The nanobody covered a largely nonpolar surface of an AraC effector-binding domain-containing protein, where helices, strands and loops brought together methionines, prolines and tyrosines alongside several glutamates. All structures and outcomes described here were computed with a structural model and have not been verified by measurement.

Target sequence: MGYVIEMIETEEQPTLIMKAITPVGDLPKILGKAFGDIIGYIMELGEQPIGPAFVGYFNMDMEKLEVEIGFPVSKELPGKGEILAGHIPAGKQVTCMYKGPYMEMPPAYEAITDWMKENGHTPKGVVYEFYYNSPEEVPESELLTKIVFLVA

Starting nanobody: QVQLQESGGGLVMTGGSLRLSCAVSGRISSRLAVAWFRQAPGKEREFVSGMSWSSGSSYSADSVKDRFTISRDKTKNTVYLQMNSLKPEDTAVYYCAASDDVLPKLPTYDEVYDYWGQGTQVTVSS

Co-folded model of the target and the binder:
């Protein structure tokens, strides 16, 4: 079974985010709280997210993992406290819509990496994951996750 | 809250087979992931194979995917690693590890796993 991988060029995407530097073991707790706080604030503003919750990974140091956690929004919105106005930068992205269990995602990442090499794309070292549903909502076989590599 | 005990290691000739067992006790959540890691002398611990406890979905490292199979028996609360066509480079201490919350991107990183067994030695001789 092959993965559908494509390169696209995008406009800047406004977001509301929280930033964290954390050991990876603490990340699930941090994500749960951040998603709840940010969605609550978006609703307080009378807005709605225009896409799914996401995590942006800015390094792979598992003891000091640097992440941005958030939601895309339709326009620039003000921050509040730890919630910051952010953006996903304009530019080239290599994307893959993955359907399946999280345990089986490593082959998808491998395929994307190989595809970028074969097609001459240089990753910038930032990867986003967009979560279209959750294990609480669907069986693992139906989990839907968009993987996005920022490329030069 | 989860305890892990490996067994089944030993000495085997090149080309032979071993079956490792990991007995899982304590509170087993529906989100539990179990994985095998190994560490050869002087090397970093590396991922071998992992699986979701509830669904049985699994992933194995490229170096072993054609030779090793992970499985589980829910009635015995045991995870197995069937190792076939063993090579000298498979010589290592094999560890069973578990986590209640495996992140989508990170199931192969040992830092994600909270619970660890003591390890069992596998030695493959020529």
């Amino acid at each position: 079974m092959g993965y559908v991988i494509e390169m696209i060029e995008t406009e800047e995407q406004p977001t509301l985010i929280m930033k964290a530097i954390t050991p990876v073991g603490d990340l699930p707790k941090i994500l749960g709280k951040a998603f709840g706080d940010i969605i609550g604030y978006i609703m307080e503003l009378g807005e709605q997210p225009i896409g799914p919750a996401f995590v942006g990974y800015f390094n792979m140091d598992m003891e000091k993992l640097e992440v941005e956690i958030g939601f895309p929004v339709s326009k620039e919105l003000p921050g509040k406290g730890e919630i910051l106005a952010g953006h996903i930068p304009a530019g080239k992205q290599v994307t893959c819509m993955y359907k399946g269990p999280y345990m089986e995602m490593p082959p998808a990442y491998e395929a994307i990496t190989d595809w970028m090499k074969e097609n001459g794309h240089t990753p910038k070292g930032v990867v986003y994951e967009f979560y279209y549903n959750s294990p609480e909502e669907v069986p693992e076989s139906e989990l839907l996750t968009k993987i996005v590599f920022l490329v030069a | 809250q989860v305890q892990l005990q490996e067994s089944g290691g030993g000495l085997v000739m090149t080309g032979g087979s071993l079956r490792l067992s990991c007995a899982v006790s304590g509170r087993i959540s529906s989100r539990l992931a179990v994985a095998w890691f190994r560490q050869a002398p002087g090397k970093e611990r590396e991922f071998v194979s992992g699986m979701s406890w509830s669904s049985g979905s699994s992933y194995s490292a490229d170096s072993v995917k054609d030779r090793f199979t992970i499985s589980r028996d829910k009635t015995k609360n045991t995870v197995y690693l069937q190792m076939n066509s063993l090579k000298p480079e498979d010589t290592a201490v094999y560890y069973c590890a578990a986590s209640d919350d495996v992140l989508p991107k990170l199931p192969t990183y040992d830092e994600v796993y909270d619970y660890w067994g003591q390890g069992t030695q596998v030695t493959v001789s020529s």

## Variant 1: Ser57Ala

Binder Ser57, in CDR2, lay against target Pro101 and Glu104. With Ser57Ala, the binder was predicted to bind more readily than the starting design. Alanine kept both contacts, suggesting that the hydroxyl was unnecessary. This variant became the current lead.

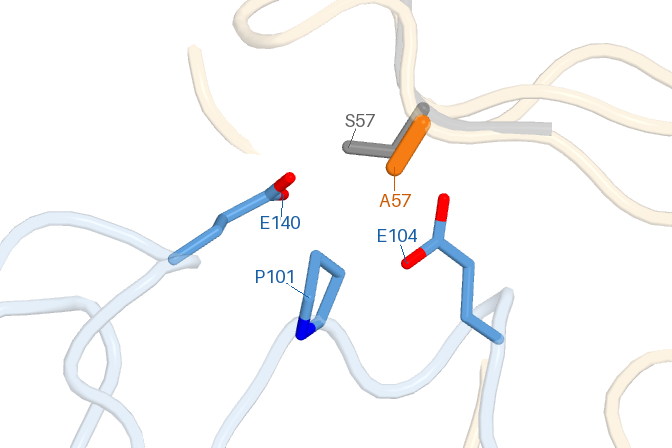
Ser57Ala, with the old side chain in gray, the new one in orange, and target Pro101, Glu104 and Glu140 in blue. Throughout, dashed lines are the polar contacts of just the one model drawn; the text follows the consensus of the predictions, so the two can differ.

## Variant 2: Ser52Asn, Ser55His and Ala57Pro

In CDR2, Ser52 and Ser55 hydrogen-bonded to target Glu140, while Ala57 met target Pro101 and Glu104. Modeled together, the edits appeared to impair binding severely. No reliable binding position emerged, and the lead was kept. Disrupted hydrogen bonds or a backbone constrained by proline could have been responsible, but no edit was isolated.

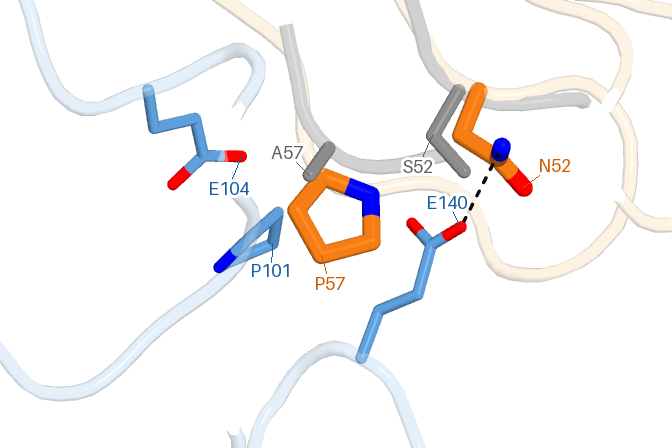
Ala57Pro and Ser52Asn beside target Pro101, Glu104 and Glu140.

## Variant 3: Leu106Phe

Leu106, in CDR3, touched target Val24 and Met62. The predicted outcome of Leu106Phe was a gain of affinity. Phenylalanine kept those partners and also reached target Tyr57, Met60 and Leu65. The ring probably filled this hydrophobic pocket better, outweighing contacts lost by binder Pro104, Tyr109 and Glu111. This variant became the current lead.

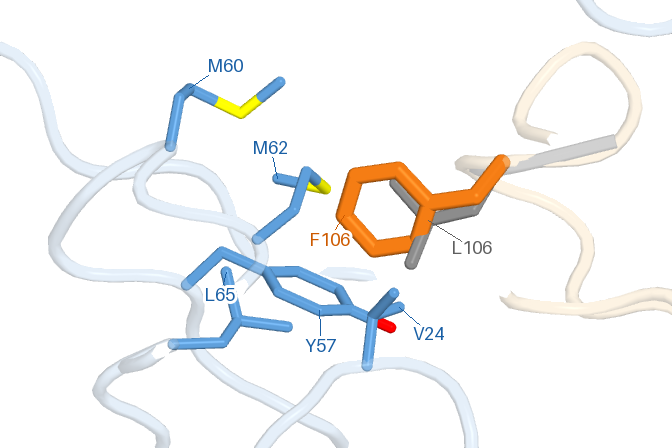
Leu106Phe among target Val24, Tyr57, Met60, Met62 and Leu65.

## Variant 4: Asp101Asn, Glu111Gln and Val112Ala

In CDR3, Asp101 rested on target Pro28, and Glu111 and Val112 on target Val24. The combined edits appeared beneficial to predicted binding. Asn101 stayed on Pro28, Gln111 moved to target Met62, and Ala112 only grazed Val24. Binder Leu103, Pro104 and Tyr109 picked up target Leu31, Tyr131 and Met60, respectively. Removing negative charges beside a nonpolar surface may have helped, although no single edit could be credited. All three were carried into the current lead.

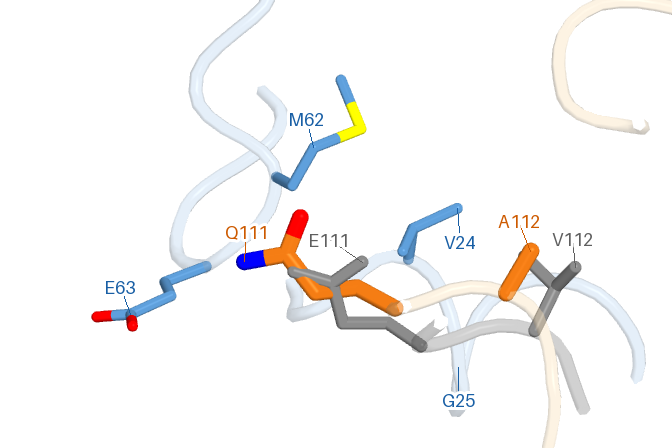
Glu111Gln and Val112Ala near target Val24, Gly25, Met62 and Glu63.

## Variant 5: Ser54Asn

Ser54, in CDR2, made only glancing contact with target Glu140. Computed against the current lead, Ser54Asn was about flat for binding. Asparagine remained just as peripheral, which probably explained the result, and was not kept.

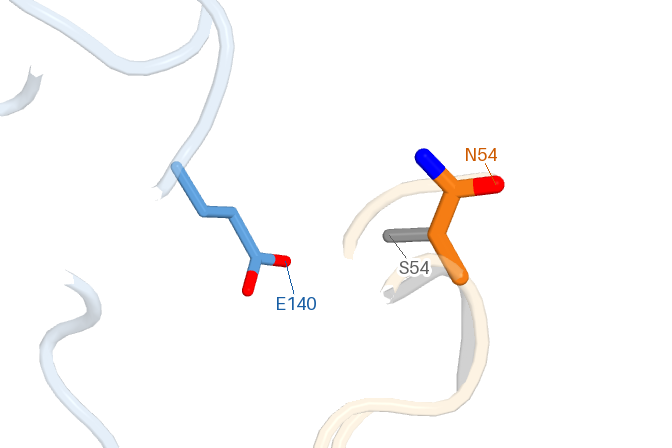
Ser54Asn near target Glu140.

## Variant 6: Tyr59Ala

Tyr59, in CDR2, lay across target Met103, Pro106 and Pro107 and hydrogen-bonded to target Glu110. With Tyr59Ala, the binder was predicted to bind far less readily than the lead. Alanine held no consistent contact, the binder shifted, and binder Leu103 and Lys105 lost their links to target Leu31 and Glu129, respectively. The tyrosine seemed to help seat the wider interface, and it was retained.

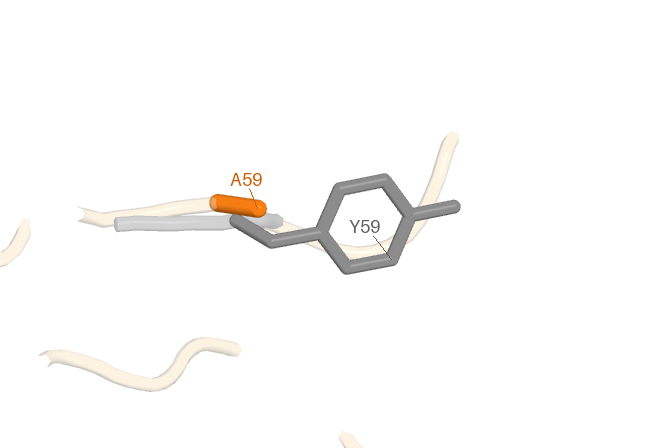
Tyr59Ala, with the old binder overlaid on the new pose and no target residue near enough to draw.

## Variant 7: Leu103Tyr

Leu103, in CDR3, sat against target Leu27, Pro28 and Leu31. When modeled, Leu103Tyr appeared to impair binding relative to the lead. Tyrosine lay instead against target Tyr102, Pro135 and Glu140, and other contacts rearranged, with binder Pro104 losing target Tyr102. The larger, more polar ring probably fitted the aliphatic patch poorly. The edit was dropped.

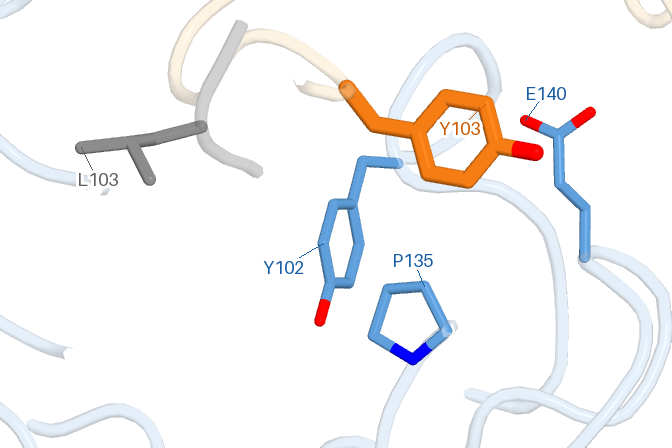
Leu103Tyr with target Tyr102, Pro135 and Glu140, the old binder overlaid on the new pose.

## Variant 8: Tyr109Val

Binder Tyr109, in CDR3, touched target Met60 and Met62. The prediction for Tyr109Val was essentially no change in affinity. Valine kept only Met62, and binder Leu103 lost target Leu31. A smaller nonpolar group seemed sufficient here, but the lead stayed as it was.

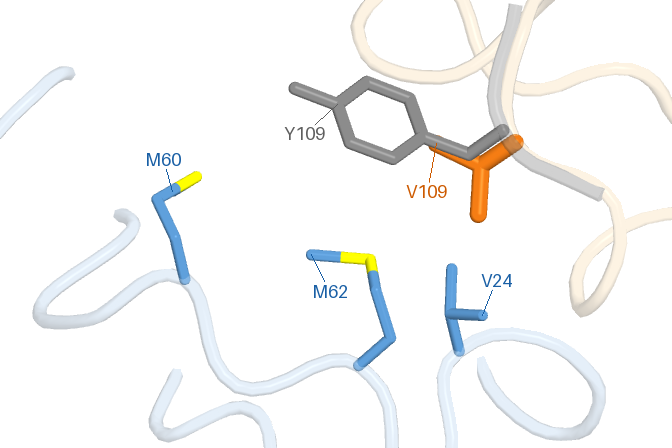
Tyr109Val beside target Val24, Met60 and Met62.

## Variant 9: Phe106Ala

Phe106, in CDR3, occupied the pocket lined by target Val24, Tyr57, Met60, Met62 and Leu65. Phe106Ala appeared highly detrimental to predicted binding. Alanine found no stable partner and the binder moved, probably because a methyl group could not anchor the loop as leucine or phenylalanine had. The lead kept phenylalanine.

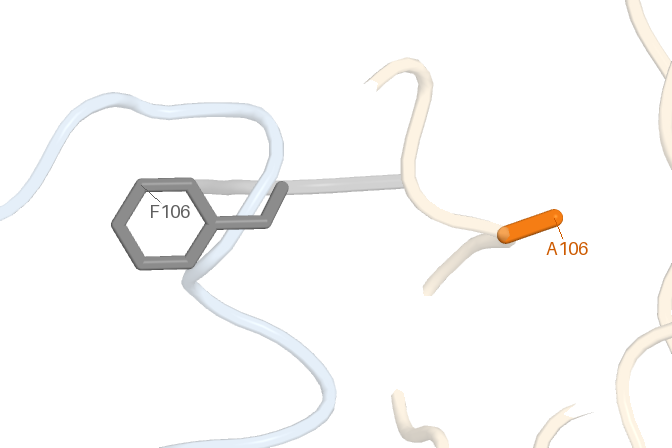
Phe106Ala, with the old binder overlaid on the new pose and no target residue within drawing range.

## Variant 10: Ser58Arg

Ser58, in CDR2, only brushed target Met103 and Glu104. Computed binding for Ser58Arg was roughly level with the current lead. Arginine engaged those residues no further, so its added length and charge probably faced solvent. It was not adopted.

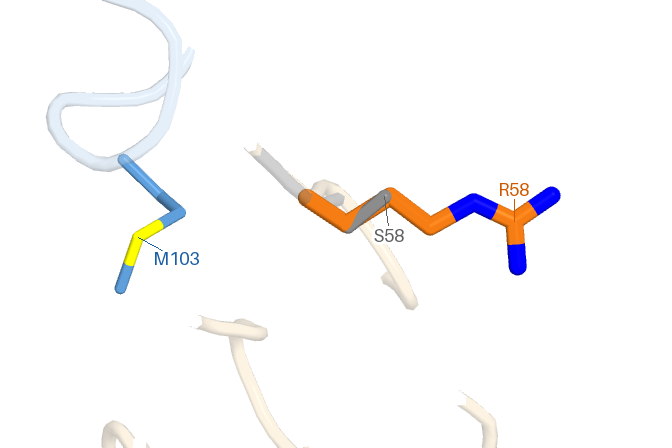
Ser58Arg near target Met103.

## Variant 11: Tyr113Arg

Tyr113, in CDR3, had marginal contact with target Met103. With Tyr113Arg, the binder was expected to bind far less readily than the lead. The model could not place it reliably, and the edit was dropped. The tyrosine's slight target contact did not explain so large a loss.

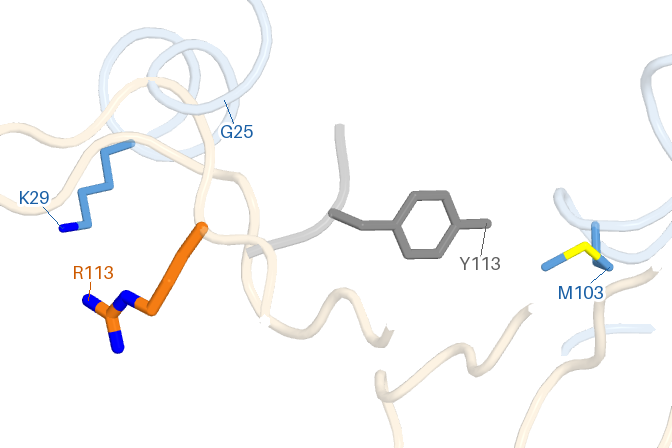
Tyr113Arg overlaid on the earlier design's pose, with target Gly25, Lys29 and Met103.

## Variant 12: Tyr113Gln

The same binder tyrosine, at the fringe of target Met103, was changed to glutamine. In the model, this appeared to impair binding severely. Placement was again uncertain, and the lead was kept. Since a neutral replacement also fared badly, charge alone was an unlikely cause. The ring may instead have supported the shape of CDR3.

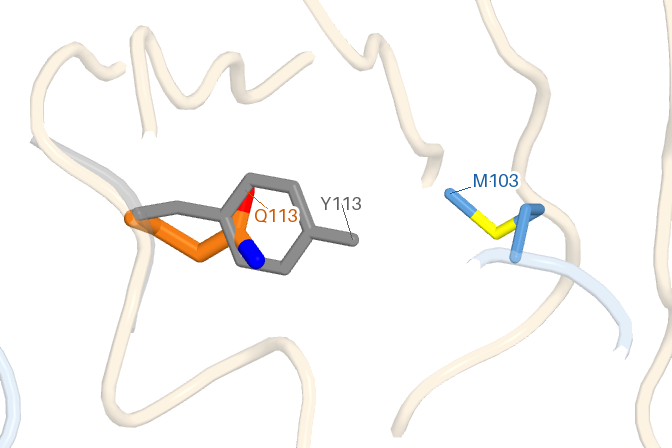
Tyr113Gln overlaid on the earlier design's pose, with target Met103.

## Variant 13: Tyr59Val

Binder Tyr59 had its ring on target Met103, Pro106 and Pro107 and a hydrogen bond to target Glu110. The predicted outcome of Tyr59Val was a large loss of affinity. No dependable arrangement of the complex emerged, and tyrosine stayed. Together with the alanine result, this suggested that a small nonpolar group could not replace tyrosine's reach, flat face and hydroxyl.

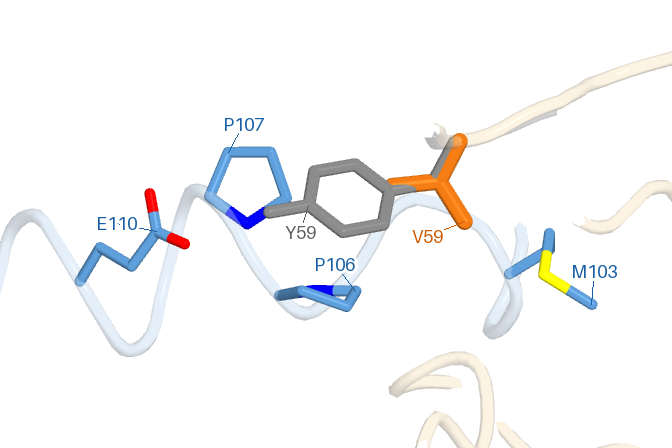
Tyr59Val overlaid on the earlier design's pose, with target Met103, Pro106, Pro107 and Glu110.

## Variant 14: Lys105Val

Lys105, in CDR3, ran along target Tyr57, Met60 and Tyr109 and made a backbone hydrogen bond to target Glu129. Lys105Val appeared detrimental to modeled binding. Valine preserved that bond and the tyrosine contacts, but both it and binder Tyr109 lost target Met60. Lysine's long chain probably supplied reach that valine lacked, and the lead retained it.

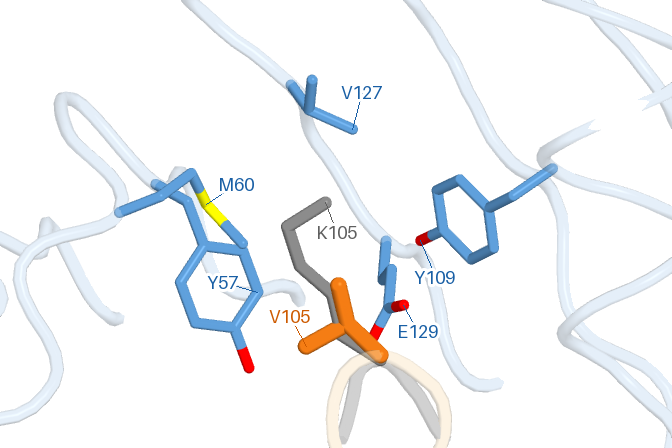
Lys105Val among target Tyr57, Met60, Tyr109, Val127 and Glu129.

## Variant 15: Ser55Glu

Ser55, in CDR2, hydrogen-bonded to target Glu140. Computed against the current lead, Ser55Glu was about neutral for binding. Glutamate lay against target Pro139 and Glu140 and hydrogen-bonded to the latter's backbone, but repulsion between the neighboring carboxylates may have offset those gains. The edit was not carried forward.

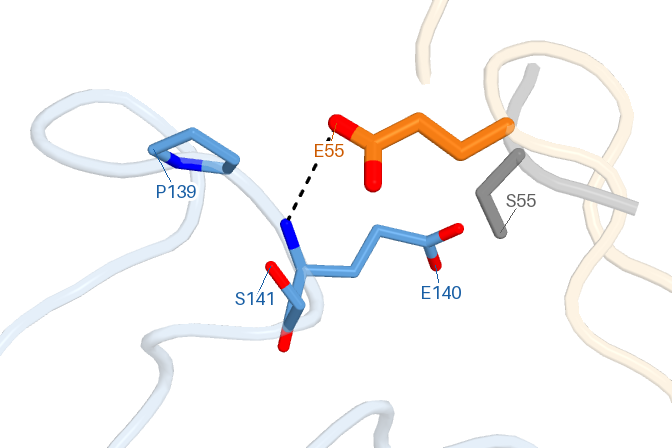
Ser55Glu beside target Pro139, Glu140 and Ser141.

## Variant 16: Ala112Tyr

Ala112, in CDR3, scarcely reached target Val24. With Ala112Tyr, the binder was predicted to bind less readily than the lead. Tyrosine settled against Val24 and binder Ser54 gained a hydrogen bond to target Glu140, but binder Tyr59 lost target Met103. The added bulk may have disturbed the fit at a more valuable site. Alanine stayed.

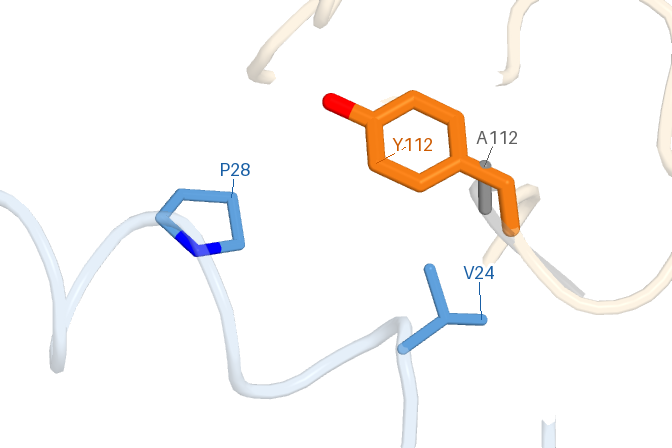
Ala112Tyr near target Val24 and Pro28.

## Variant 17: Phe106Arg

Binder Phe106 was surrounded by target Val24, Tyr57, Met60, Met62 and Leu65. When modeled, Phe106Arg appeared to weaken binding greatly relative to the lead. Arginine touched only target Met62 and Tyr109, while binder Leu103 lost target Leu27 and binder Lys105 lost target Tyr57 and Met60. The pocket seemed to need nonpolar bulk, which a charged side chain could not replace. The edit was dropped.

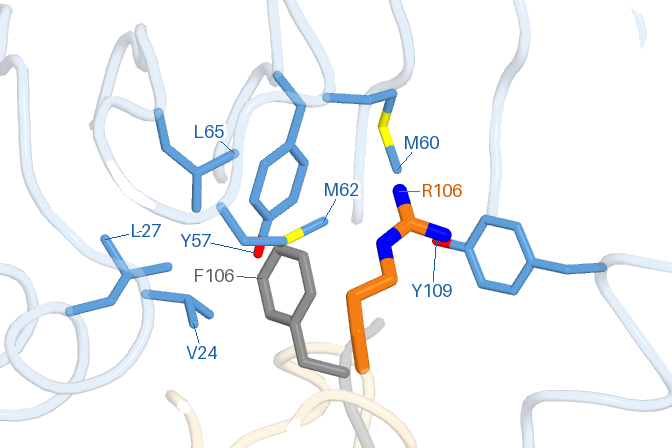
Phe106Arg with target Val24, Leu27, Tyr57, Met60, Met62, Leu65 and Tyr109.

## The final design and the target's preferences

The best design was variant 4, which carried Ser57Ala, Asp101Asn, Leu106Phe, Glu111Gln and Val112Ala. It was predicted to bind far better than the starting nanobody, and its interface was modeled with confidence.

Final sequence: QVQLQESGGGLVMTGGSLRLSCAVSGRISSRLAVAWFRQAPGKEREFVSGMSWSSGASYSADSVKDRFTISRDKTKNTVYLQMNSLKPEDTAVYYCAASDNVLPKFPTYDQAYDYWGQGTQVTVSS

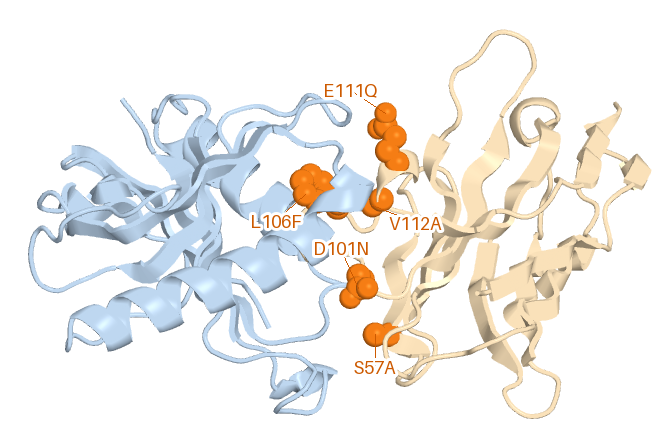
The final complex, with the target in pale blue, the binder in pale orange and side chains that differ from the start as orange spheres.

The predictions favored a binder anchored by two aromatic residues: Phe106 in the hydrophobic pocket around target Tyr57, Met60 and Met62, and Tyr59 across target Met103, Pro106 and Pro107, within hydrogen-bonding reach of target Glu110. In CDR3, they also favored aliphatic leucine at 103, long-chained lysine at 105, and tyrosine at 113 despite its minimal target contact. Alanine was preferred to serine at binder position 57, while Asn101, Gln111 and Ala112 were supported only as a set.

Binder positions 54, 55, 58 and 109 tolerated the single edits tried, without predicted gain. The predictions argued against shrinking either anchor, placing a charge in the hydrophobic pocket, shortening binder Lys105, putting bulky rings at binder positions 103 or 112, or replacing binder Tyr113 with a flexible polar side chain. They also disfavored combining a proline at binder position 57 with replacement of the serines that held target Glu140.